# Minibinder design against a Nocardioides carbonic anhydrase

Target sequence: MTGPTFGAALTCIDGRITGLVVEHLRTTWGVDHVDVVTTPGPETSSGLAAPHLWEALQVSVERHGTHDVAVVGHTDCAANPAADDDRRSQIRDAVAVARTRLPGTTVTGWLAHTHEQRLEEVA

Starting binder: QSLEEFVEYFGNLDKEEMEEFLEFIMEYLENHGIDIDDLSSSIKSDYDAIATLIERNEDEDFSKDTRELIAFLMEELVEQLIELFEN

The two are predicted to dock like this:
Amino acid sequence: MTGPTFGAALTCIDGRITGLVVEHLRTTWGVDHVDVVTTPGPETSSGLAAPHLWEALQVSVERHGTHDVAVVGHTDCAANPAADDDRRSQIRDAVAVARTRLPGTTVTGWLAHTHEQRLEEVA
Amino acid sequence: QSLEEFVEYFGNLDKEEMEEFLEFIMEYLENHGIDIDDLSSSIKSDYDAIATLIERNEDEDFSKDTRELIAFLMEELVEQLIELFEN
Repeated sequence: MTGPTFGAALTCIDGRITGLVVEHLRTTWGVDHVDVVTTPGPETSSGLAAPHLWEALQVSVERHGTHDVAVVGHTDCAANPAADDDRRSQIRDAVAVARTRLPGTTVTGWLAHTHEQRLEEVA
Repeated sequence: QSLEEFVEYFGNLDKEEMEEFLEFIMEYLENHGIDIDDLSSSIKSDYDAIATLIERNEDEDFSKDTRELIAFLMEELVEQLIELFEN
């Protein structure tokens, strides 16, 4: 019997979306658990600059065997007062960066609609 | 501060100018006998991320957000290259 399976999410600190993100990705990927790494506005350059973010994601990959990684921004984000189309573009850029930082994983990008409580895949 | 001034200068370049600068970095490393594949994965990932962001931009004019991200990555890349050549 193999041990539990994991994916990972890089998502905002905003508690309104965390449970939604975890449950959506867990079911989408068919894994037992989703490791959560947070930074305010992970789709922004300042969010991606957070000093421990990539180290934490690499721990998930190396120690839990994580193969699927999501970068998740959200609407109505205090850390990123951008129009939603600009936010989608930022998520796509962040996914491009994450793919270079986490070779051997599958990285996707998502926009969580905070008020509608649904995820939109954007990359 | 020459690094800070360079990063600001780089972030204001257009797509073609950024591409030319990346080619210059590769030529500089090659002329000093350095193969990018022998460099740390951190240096290579920053270079590849910058190249990918530049190539994805279909317009000549980058968005402010993309420029900030590219500039941040270039700063990381240059800092690591400086450390490499200082030792």

All structures and binding effects here come from computational prediction, not from measurement.

## Binder helices 3 and 4

For the D48->T/L53->S/F72->H/L73->I mutant, we'd expect far weaker binding than for the starting binder, our first baseline. In that baseline, binder D48 and L53 (helix 3) rest against target T100 and D93, while F72 and L73 (helix 4) lie by target A49 and V97. The mutant has no reliable placement, and no single substitution can be blamed.

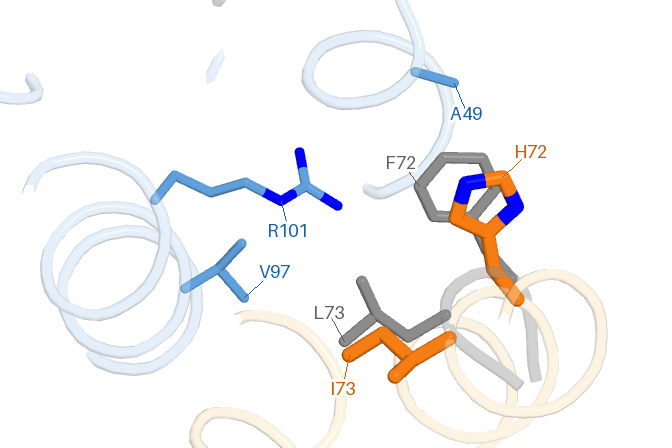
F72->H/L73->I overlaid on the baseline pose, with old side chains gray, new ones orange, and target A49, V97 and R101 blue. Only one of the repeated predictions is pictured each time, with dashes for its possible hydrogen bonds; the text counts only contacts that most of the models share.

Predicted affinity after D65->E/E68->R/L69->I/L73->A, all on helix 4, is much lower. Binder D65 originally hydrogen-bonds to target Q90, and L69 nestles among target S45, L48, D93 and V97. Disturbing these contacts may be costly, but the new pose is too uncertain to tell.

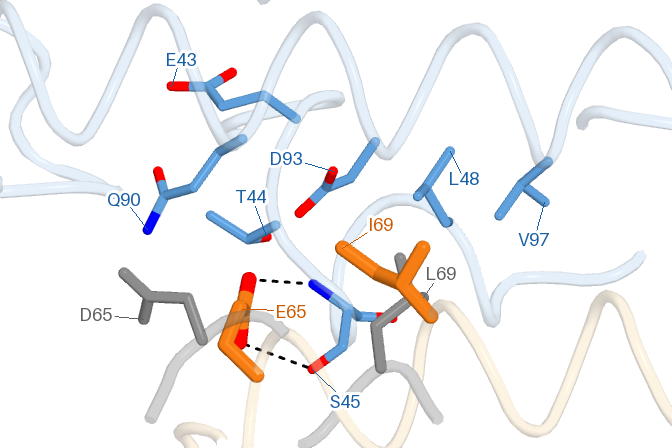
L69->I/D65->E, with target residues including S45, L48, Q90, D93 and V97.

The computed effect of S45->F on binding is unfavorable. This helix 3 serine makes a backbone hydrogen bond with target T100. A bulky ring may fit poorly there, though the mutant yields no dependable structure.

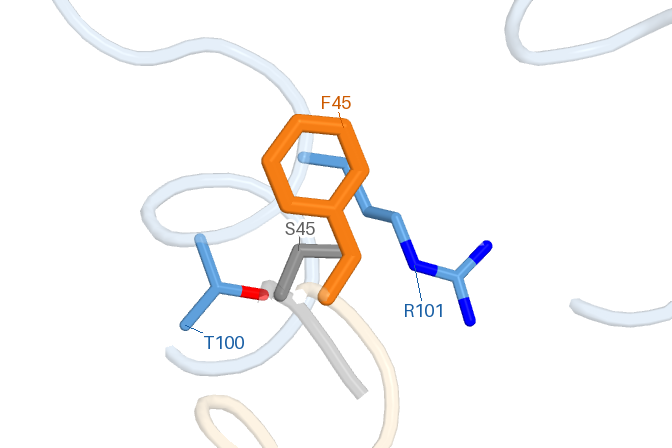
S45->F beside target T100 and R101.

With E68->Y, we'd expect weaker binding than the baseline's. Glutamate and tyrosine both only graze target S45 from helix 4, so the contacts leave the loss unexplained.

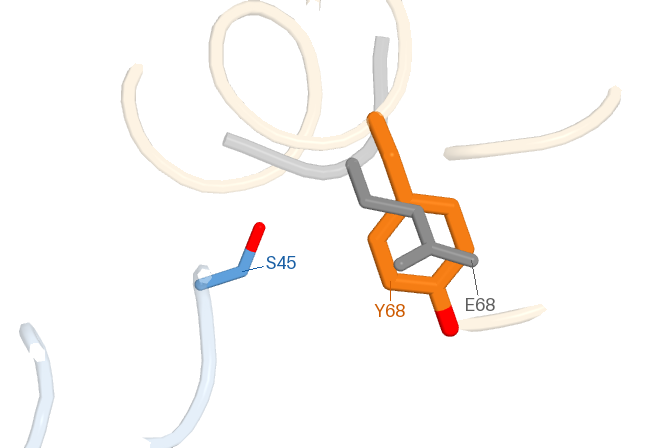
E68->Y beside target S45.

Modelled affinity following D65->P/E68->Y/F72->L/L73->R drops sharply, and the binder's position becomes uncertain. Proline cannot keep the hydrogen bond to target Q90, and arginine could bring positive charge near target R101. Either might add to the penalty already seen for E68->Y.

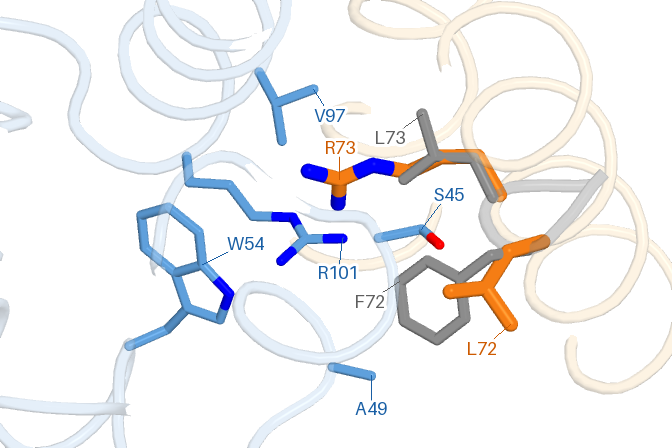
L73->R/F72->L overlaid on the baseline pose, with target S45, A49, W54, V97 and R101.

## Along the target helix from R92 to R101

T52->A has a favorable predicted effect on binding. On helix 3, the threonine brushes target A96, whereas alanine makes no lasting contact. Hydrogen bonds appear from binder S45 to target R101 and from binder N57 to target D93, although binder R56 also nears the like-charged target R92. The smaller side chain may let the helix settle differently. This mutant becomes the baseline.

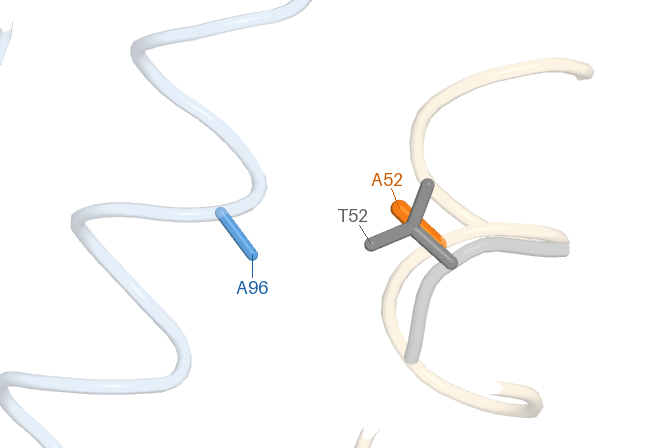
T52->A beside target A96.

The D46->F mutant is expected to bind far more weakly than the new baseline. The helix 3 aspartate forms a salt bridge with target R101, which phenylalanine cannot do. No trustworthy pose remains, suggesting that this charge pair helps anchor the binder.

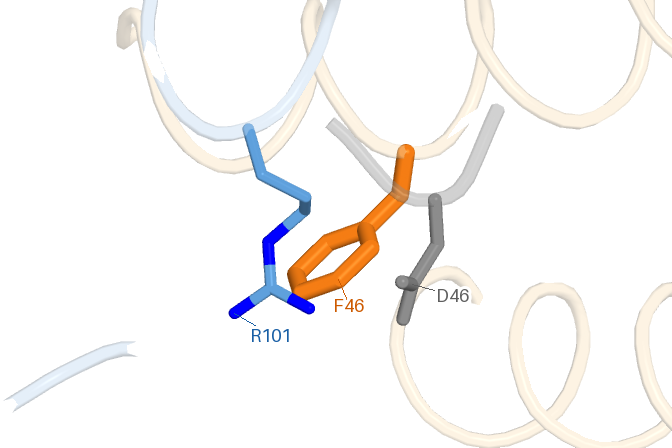
D46->F beside target R101.

After L73->Q, computed affinity turns out much lower. The helix 4 leucine only skims target V97 and R101. Glutamine gains a hydrogen bond to that arginine, and binder S45 gains one to the backbone of target T100, so the contacts do not account for the drop. Perhaps the leucine supports the binder's own hydrophobic packing.

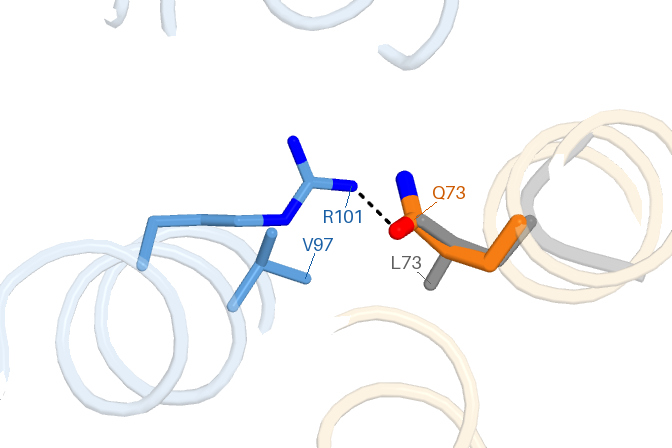
L73->Q with target V97 and R101.

The modelled effect of S45->E/R56->E/T66->R/E76->Y is strongly unfavorable. In the baseline, binder R56 and T66 hold target D93 through a salt bridge and a hydrogen bond, while binder S45 and E76 engage target R101. Reversing the charge at 56 plausibly repels the aspartate, but the substitutions are confounded and the pose is unresolved.

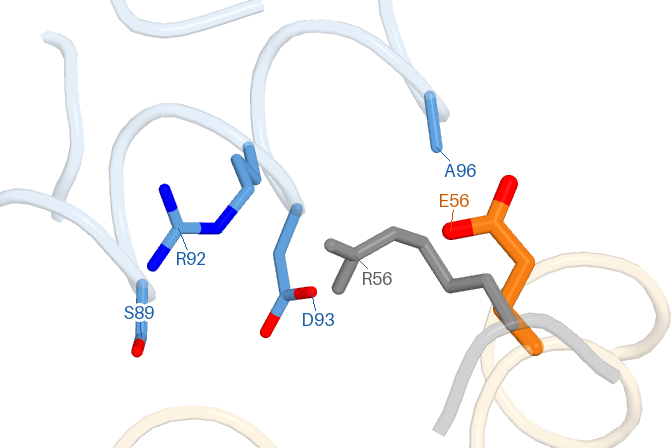
R56->E with target S89, R92, D93 and A96.

For D46->N/A49->I/T66->I/F72->L, we'd expect binding far below the baseline's. The mutant gives up the charge that pairs with target R101 and the hydroxyl that bonds to target D93. It also enlarges binder A49, which fits against target V97 and T100. Without a credible pose, each remains only a possible cause.

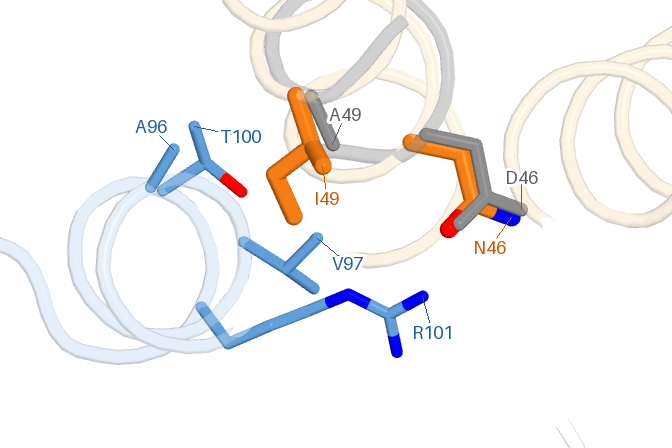
A49->I/D46->N overlaid on the baseline pose, with target A96, V97, T100 and R101.

Predicted affinity following E76->R falls steeply. A salt bridge from helix 4 to target R101 gives way to neighboring positive charges, and binder L69 loses its packing against target V97. Repulsion is a likely explanation.

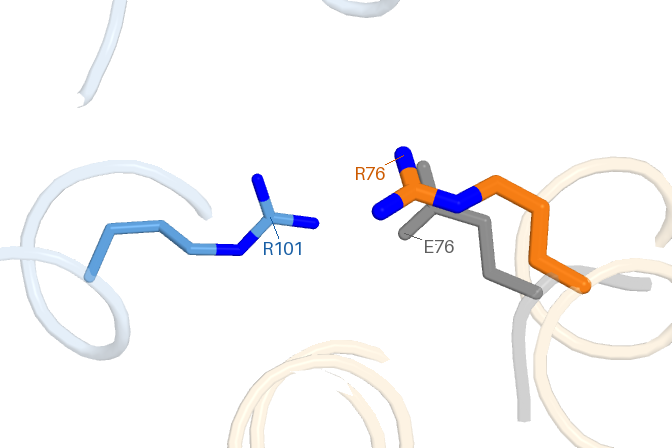
E76->R beside target R101.

## The target's S45 to A49 patch and the neighboring helix

The computed effect of F72->M on binding is favorable. From helix 4, phenylalanine leans on target A49 alone, while methionine reaches target S45, L48 and A49. Its flexible, nonpolar chain seems to follow this surface better than a rigid ring, even though binder N57 loses its hydrogen bond to target D93. The baseline now carries T52->A/F72->M.

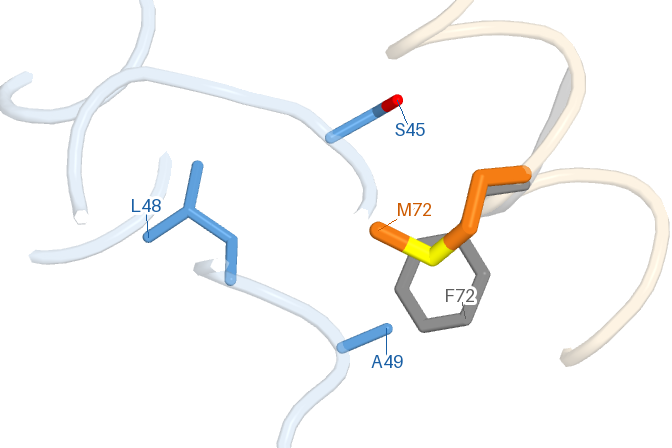
F72->M with target S45, L48 and A49.

With S45->F on this baseline, we'd expect much weaker binding. The serine's hydrogen bond to target R101 is traded for ring packing against target V97, T100 and R101, and binder M72 slips off target L48. The added nonpolar contact apparently does not repay what it disrupts.

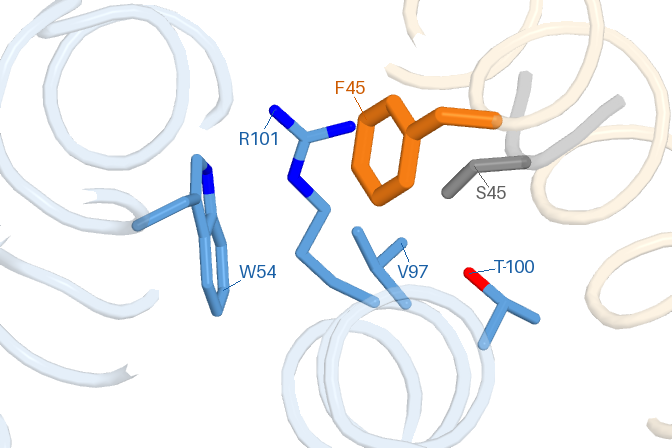
S45->F with target W54, V97, T100 and R101.

Modelled affinity after L53->V is essentially unchanged. Leucine on helix 3 presses against target D93 and V97, while the shorter valine only just reaches them and target A96. Binder N57 regains its bond to target D93 as binder L69 leaves target L48, so gains and losses may cancel. The baseline stays.

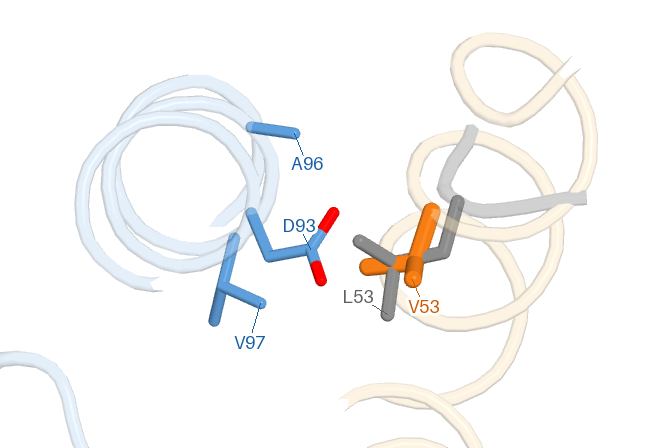
L53->V with target D93, A96 and V97.

The predicted effect of D48->L/L53->V/D65->S/E76->Q is favorable. Binder L48 meets target T100 as the aspartate did, perhaps suiting its methyl group better, and binder V53 again makes only light contact. Binder S65 stays against target Q90 without the hydrogen bond, and Q76 gives up the salt bridge to target R101.

Elsewhere, binder N57 bonds to target D93, while binder A49 and L69 lose their packing on target T100 and L48, respectively. The contacts do not clearly explain the gain, and L53->V alone is about neutral, so credit goes to the set. All four substitutions enter the baseline.

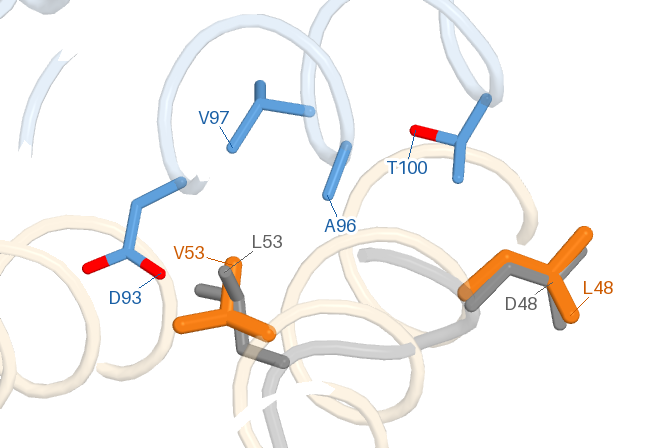
L53->V/D48->L with target D93, A96, V97 and T100.

## The binder loop and its flanking helices

For E60->K, we'd expect binding on par with the baseline's. Neither side chain keeps a contact with the target from this loop position, which probably explains why the charge reversal matters so little. It is not carried forward.

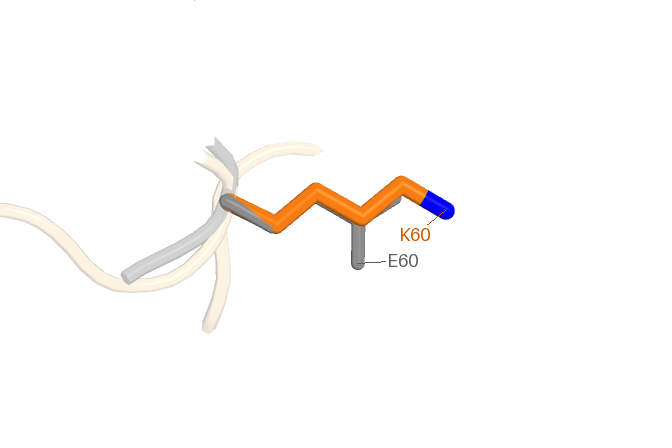
E60->K, with no target residue near enough to draw.

Computed affinity following S45->D/N57->D/M72->I/Q76->W is far lower. Binder N57, a hydrogen-bond partner of target D93, becomes an acid that could repel it. Branched isoleucine may also fail to match methionine's reach over target S45, L48 and A49. The mutant cannot be placed reliably, so both ideas are tentative.

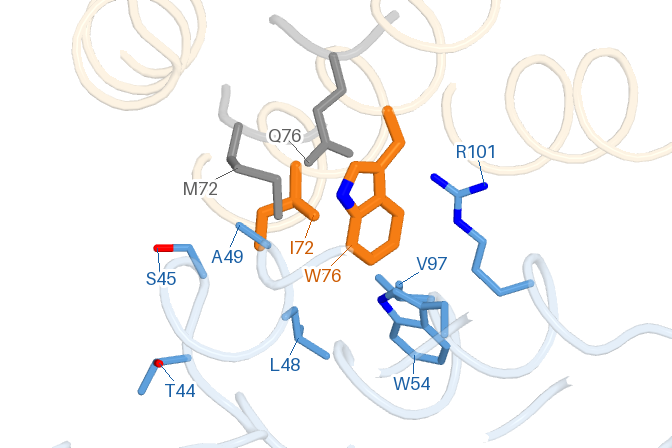
Q76->W/M72->I, with target residues including S45, L48, A49, W54 and R101.

## The interface as a whole

The best design carries D48->L/T52->A/L53->V/D65->S/F72->M/E76->Q. Its interface is modelled with confidence, and it is predicted to bind far better than the starting binder.

Final sequence: QSLEEFVEYFGNLDKEEMEEFLEFIMEYLENHGIDIDDLSSSIKSDYLAIAAVIERNEDEDFSKSTRELIAMLMEQLVEQLIELFEN

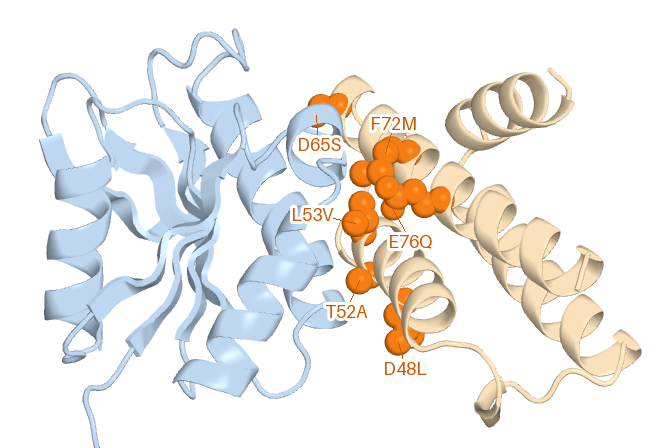
The final complex, with the target pale blue, the binder pale orange, and side chains that differ from the start as orange spheres.

The predictions favor complementary partners for target R101 and D93. An acid at binder 46 pairs with the arginine, while binder R56, N57 and T66 offer the aspartate a positive charge and hydrogen bonds. Of these, only D46 is tested alone.

They also favor nonpolar packing: binder A49 and L69 on target V97, and a flexible methionine at 72 across target S45, L48 and A49. Alanine is preferred over threonine at binder 52. Binder L48, V53, S65 and Q76 are supported as a group.

On the binder, the predictions argue against phenylalanine at 45 or 46, tyrosine at 68, and glutamine in place of L73. Position 76 can be neutral, at least in combination, but a positive charge there, facing target R101, is strongly disfavored.